Researcher: How does a helical minibinder grip a site where glycines offer only backbone, beside an aromatic ring and several charges? The target is an archaeal PemK-like, MazF-like toxin of a type II toxin-antitoxin system.

Target sequence: MTGSQPFQRADVVKHPAPFKNPPNHRYFVVLSDDDHPFHGEEYAVVALTSKQRPEAVEIEADDWRFGGPPGDSYASPWYTFTIKHADIGSAQGSITDAMADTIANEAASYLGV

Starting binder: HDPAMEKYLKKNFRKSVKNLKRNGASPEEYARMKDIFRQQIAEYGDPAEFERYMDEVMREILG

The two are predicted to dock like this:
């Protein structure tokens, strides 16, 4: 009740700015799930950007189950983080499981697998 | 309040309902989507107006 439900794999979330005003938010796709030992408290994520790069994974309109930020979205699979549930304000949408798998496989490739 | 973002959220909600219908989403997934849009609109606009908009769109598309 008080902590809200955990975010799900494929959710896209907004991480708050380091300062209150003006807020500087970035978007992240959640790749971890309930197999994560700190699921519900921490999440493994990949950063999104509006800028196209050759190595980025494009998230097209049909790759969104619902929601999403305005404009073009790309995932940067080399740009991984762990972020805390307490620092996330809200979900902004969810991508398809297939797109989440694509992003996760690209992210894993940058770990020398 | 942010009228441009409010307009975007309305458009995106409509697209999202169409996507969930196409994919045969469960009532639980529709409810989760609505909750997410409720949280977003609270930042930018009038929650009561948006709730009515969501109901209208759901009736129109899912009918």
């Amino acid at each position: 009740m008080t902590g809200s439900q955990p975010f799900q794999r494929a959710d896209v979330v907004k991480h708050p700015a380091p300062f209150k005003n003006p807020p500087n938010h970035r978007y992240f796709v959640v790749l971890s799930d309930d197999d994560h030992p700190f699921h519900g408290e921490e999440y493994a994520v990949v950063a999104l950007t509006s800028k196209q790069r050759p190595e980025a994974v494009e998230i097209e309109a049909d790759d969104w189950r619902f929601g999403g930020p305005p404009g073009d979205s790309y995932a940067s699979p080399w740009y991984t983080f762990t972020i805390k549930h307490a620092d996330i304000g809200s979900a902004q949408g969810s991508i398809t499981d297939a797109m989440a798998d694509t992003i996760a496989n690209e992210a894993a490739s940058y770990l020398g697998v | 309040h942010d009228p441009a973002m409010e307009k975007y959220l309305k458009k995106n909600f409509r697209k999202s309902v169409k996507n969930l219908k196409r994919n045969g989403a469960s009532p639980e997934e529709y409810a989760r989507m609505k909750d997410i849009f409720r949280q977003q609109i609270a930042e930018y606009g009038d929650p009561a107006e948006f709730e009515r908009y969501m109901d209208e769109v759901m009736r129109e598309i899912l009918g």

Modeller: It has to satisfy exposed polar groups while covering nonpolar surface. The starting binder, our first template, lays its first helix along the target loop from Trp64 to Pro70, while its second also reaches Ala91 and Gln92. All structures and binding effects here are computed, not measured.

Researcher: What does the binder swap Asn12Glu do in the first helix?

Modeller: Predicted affinity decreases. Asn12 hydrogen-bonds to the backbone of target Gly67 and Gly68, whereas the mutant cannot be placed reliably. Glutamate's side chain cannot donate a hydrogen bond, which may explain the loss.

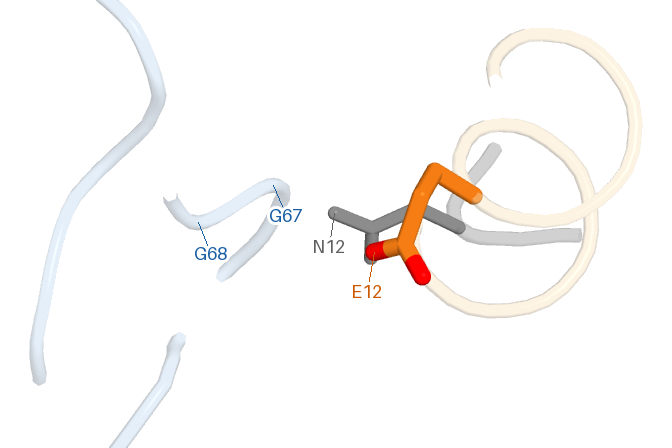
Asn12Glu is shown with the old side chain in gray, the new in orange, and target Gly67 and Gly68 in blue. Only one of the repeated predictions is pictured each time, with dashes for its possible hydrogen bonds; the text follows the consensus of the predictions, so the two can differ.

Researcher: And Ser16Phe, a turn along?

Modeller: The modelled interface deteriorates sharply. Ser16 rests against target Phe66 and hydrogen-bonds to the Gly67 backbone. The mutant's position is uncertain, but phenylalanine lacks the hydroxyl and is probably too bulky for so close an approach.

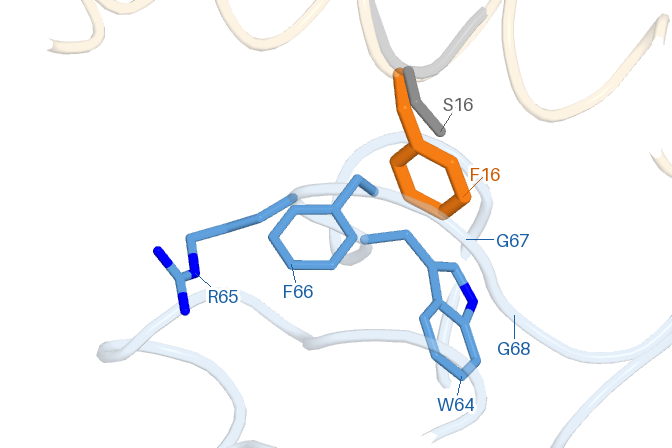
Ser16Phe is overlaid on the template's pose beside target Trp64 through Gly68.

Researcher: What about Met33Ile with Glu43Gln, in the second helix?

Modeller: That mutant scores below the template, with no dependable binding geometry. Met33 lies against target Phe66, while Glu43 has no lasting contact. Branched isoleucine may fit the ring less well than flexible methionine, though the swaps are not separated.

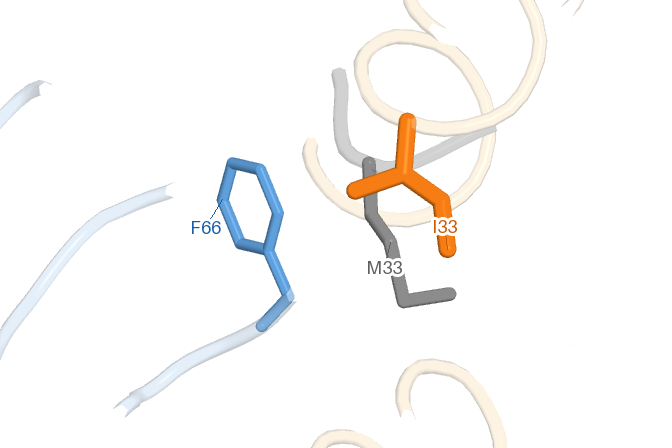
Met33Ile is shown beside target Phe66.

Researcher: How does Asn12Phe fare alongside Ile36Lys?

Modeller: The mutant is predicted to bind far more weakly, and its placement is unresolved. Phenylalanine cannot make Asn12's hydrogen bonds to the target glycines, and lysine brings charge to where Ile36 meets target Phe66, Ala91 and Gln92. Either could be responsible.

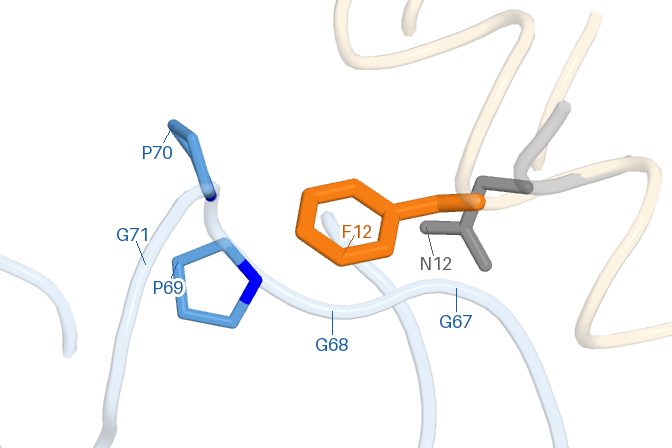
Asn12Phe appears with target Gly67 through Gly71.

Researcher: What happens with Leu20Met and Ile36Val?

Modeller: The pair is predicted to be neutral, so the template stays. In the first helix, Leu20 only grazes target Arg65 and Phe66, whereas methionine settles against Phe66. Valine keeps isoleucine's partners, and binder Arg22 gains a salt bridge to target Asp62. The added contacts bring no evident net gain.

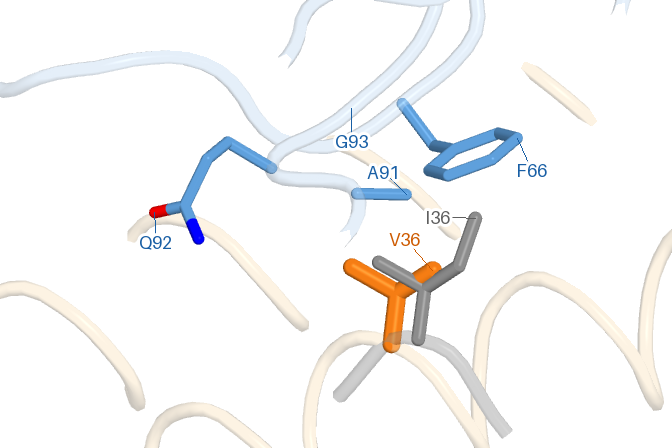
Ile36Val is shown with target Phe66, Ala91, Gln92 and Gly93.

Researcher: And Tyr8Met with Glu43Gln?

Modeller: Predicted affinity decreases. Tyr8, in the first helix, lies against target Pro69 and Pro70 and hydrogen-bonds to the backbone of Gly68 and Pro69. The mutant has no trustworthy placement. Aromatic rings pack well against proline, so losing the ring may matter, although Glu43Gln could contribute.

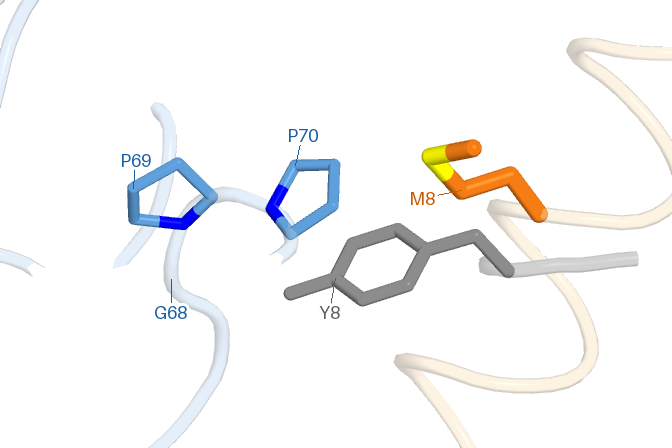
Tyr8Met appears beside target Gly68, Pro69 and Pro70.

Researcher: What does Glu29Asp do in the second helix?

Modeller: It scores about level with the template and is not kept. The shorter acid still forms a salt bridge with target Arg65, which binder Leu20 now also rests against. Either length seems able to deliver the charge.

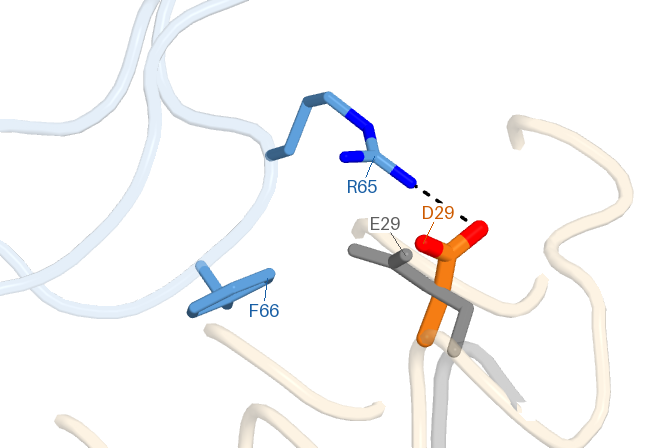
Glu29Asp is shown with target Arg65 and Phe66.

Researcher: How about Ile36Val with Tyr53Phe?

Modeller: The modelled interface improves, and this mutant becomes the template. Val36 touches target Phe66, Ala91 and Gln92, as isoleucine does. Position 53, in the third helix, has no persistent target contact with either ring. The contacts do not explain the gain, and neither swap can take sole credit.

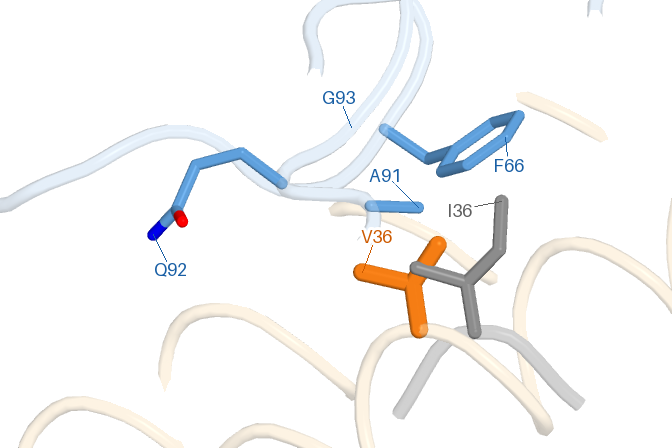
Ile36Val appears among target Phe66, Ala91, Gln92 and Gly93.

Researcher: And Asp35Leu, in the second helix?

Modeller: Predicted affinity is essentially unchanged, so Asp35 stays. Neither side chain engages the target consistently. Elsewhere, binder Leu20 meets target Arg65 and binder Gln40 hydrogen-bonds to target Gln92, without apparent benefit.

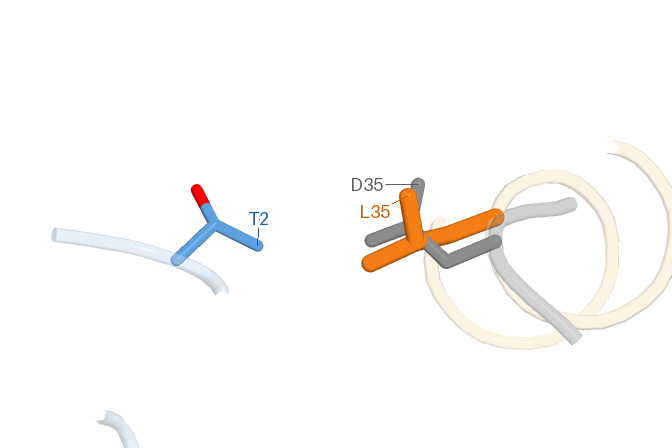
Asp35Leu is shown with target Thr2.

Researcher: What comes of Leu20Met with Phe37Ala?

Modeller: The pair is predicted to be strongly deleterious. In this template, Leu20 touches target Phe66, and Phe37, in the second helix, covers target Gly67. No clear binding arrangement emerges for the mutant. Since Leu20Met appears in an earlier neutral pair, the missing ring is the likelier cause.

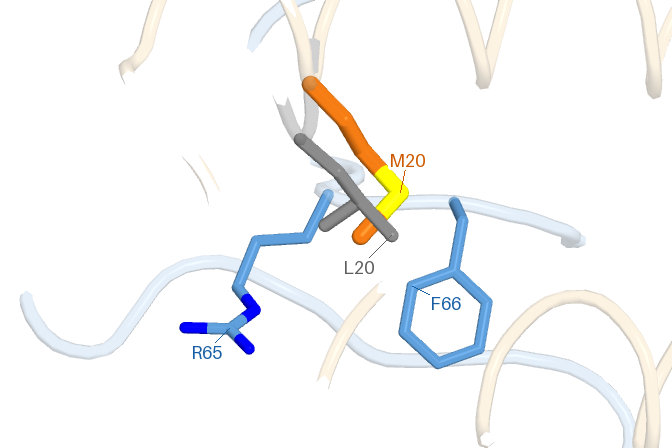
Leu20Met appears beside target Arg65 and Phe66.

Researcher: And Met33Trp?

Modeller: It scores far below the template. Methionine fits against target Phe66, while the tryptophan mutant cannot be positioned with confidence. The large, rigid indole may not fit that space.

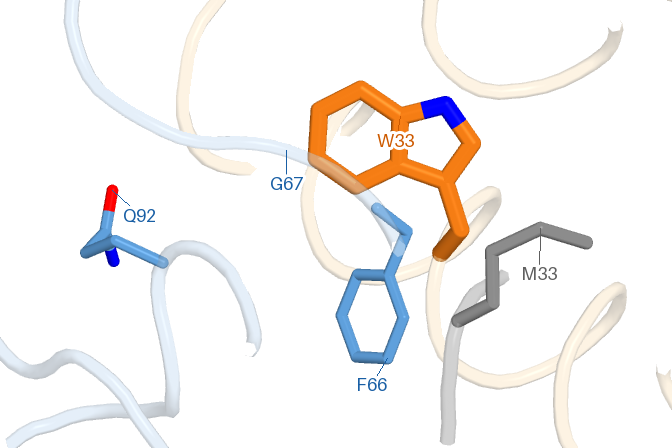
Met33Trp is shown with target Phe66, Gly67 and Gln92.

Researcher: What does Phe37Ala do alone?

Modeller: This mutant is predicted to bind more weakly. Alanine loses the contact with target Gly67, and binder Asn12 loses its hydrogen bond to target Gly68, although binder Gln40 gains one to target Gln92. Glycine leaves its backbone open to a flat ring, which may help seat the loop. The drop is smaller than with Leu20Met included, suggesting that swap adds harm in this setting.

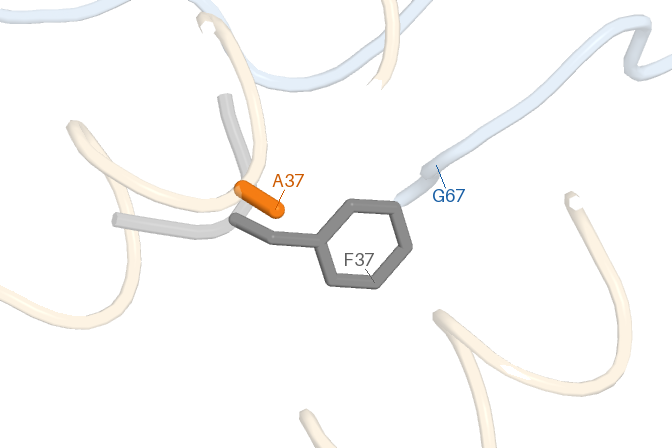
Phe37Ala appears beside target Gly67.

Researcher: How does Tyr8Phe fare?

Modeller: Predicted affinity increases, and the swap joins the template. Phenylalanine gives up the hydrogen bonds to the target backbone but still lies against Pro69 and Pro70. Together with the methionine mutant, this suggests that the ring is what counts. The hydroxyl's bonds may not repay the cost of removing it from water.

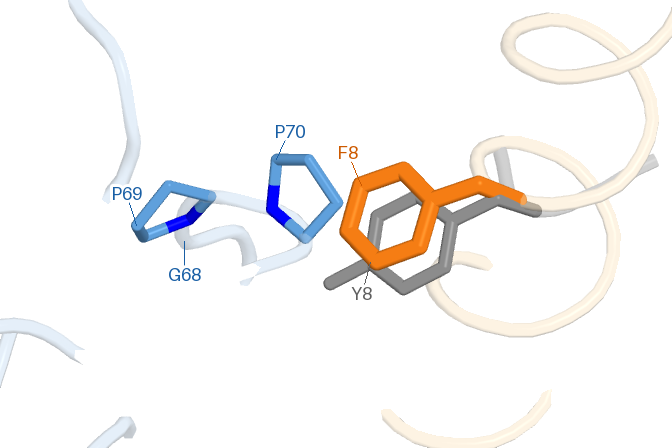
Tyr8Phe is shown with target Gly68, Pro69 and Pro70.

Researcher: What about Asn23Glu, in the first helix?

Modeller: It is predicted to be beneficial and is carried forward. Asn23 has no regular target partner, whereas glutamate lies against target Arg65 and forms a salt bridge with it. Added reach and negative charge plausibly explain the gain. Binder Val36 also picks up target Gly93.

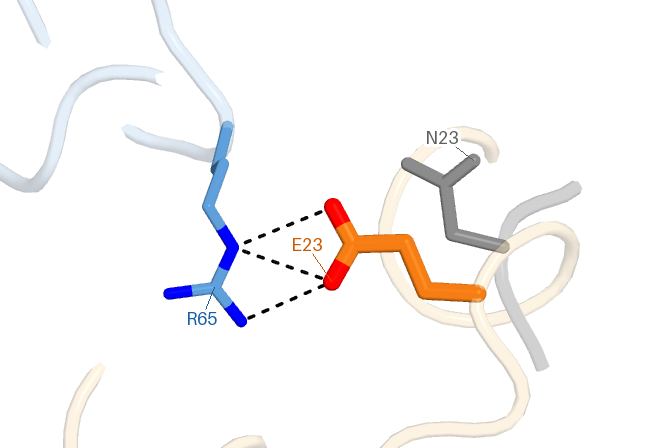
Asn23Glu appears beside target Arg65.

Researcher: And Met33Trp on this template?

Modeller: The modelled interface again deteriorates greatly. Methionine's contact with target Phe66 gives way to an uncertain arrangement, so the intervening swaps apparently make no room for tryptophan.

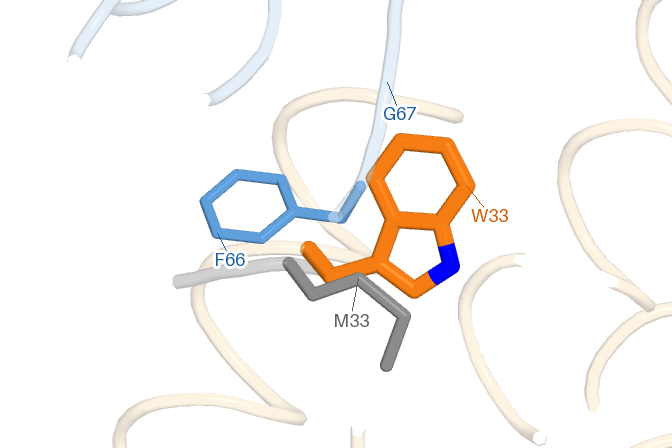
Met33Trp is shown with target Phe66 and Gly67.

Researcher: What does Met33Phe do?

Modeller: Predicted affinity decreases steeply. Phenylalanine still touches target Phe66, so contacts alone do not explain it. Considering the isoleucine and tryptophan mutants too, methionine's slender, flexible shape probably matters more than hydrophobicity alone.

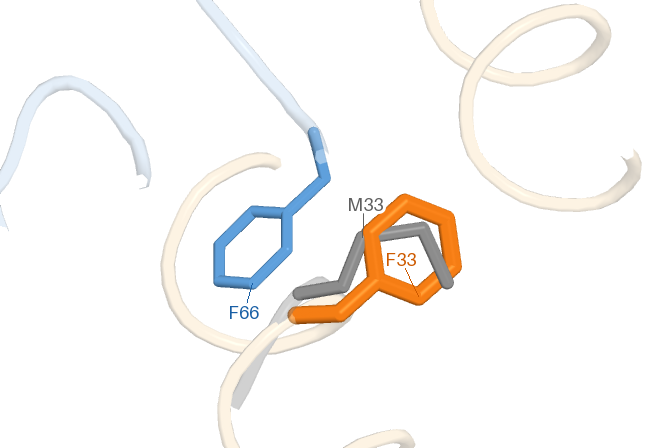
Met33Phe appears beside target Phe66.

Researcher: Which design is best overall?

Modeller: The template carrying Tyr8Phe, Asn23Glu, Ile36Val and Tyr53Phe, which is predicted to bind far more tightly than the starting binder.

Final sequence: HDPAMEKFLKKNFRKSVKNLKREGASPEEYARMKDVFRQQIAEYGDPAEFERFMDEVMREILG

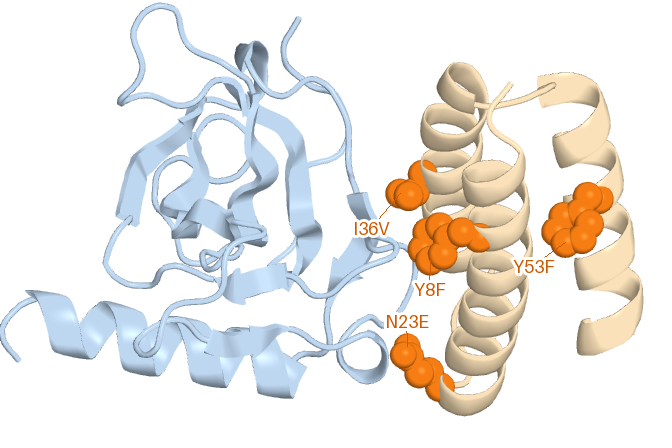
The final complex shows the target in pale blue and the binder in pale orange, with changed side chains as orange spheres.

Researcher: What does this target want from a binder?

Modeller: Along the target loop, the predictions favor phenylalanine at binder position 8 against the prolines and at 37 over target Gly67. Compact, polar Asn12 and Ser16 supply hydrogen bonds to the target backbone, as does the untested Asn19. Around target Phe66, they favor methionine at 33 and an aliphatic residue such as valine at 36. Target Arg65 suits glutamate at 23 and either acid at 29.

They disfavor rings at 16 or 33, glutamate at 12 and alanine at 37. On the weaker evidence of paired swaps, also avoid methionine at 8, phenylalanine at 12, isoleucine at 33 and lysine at 36.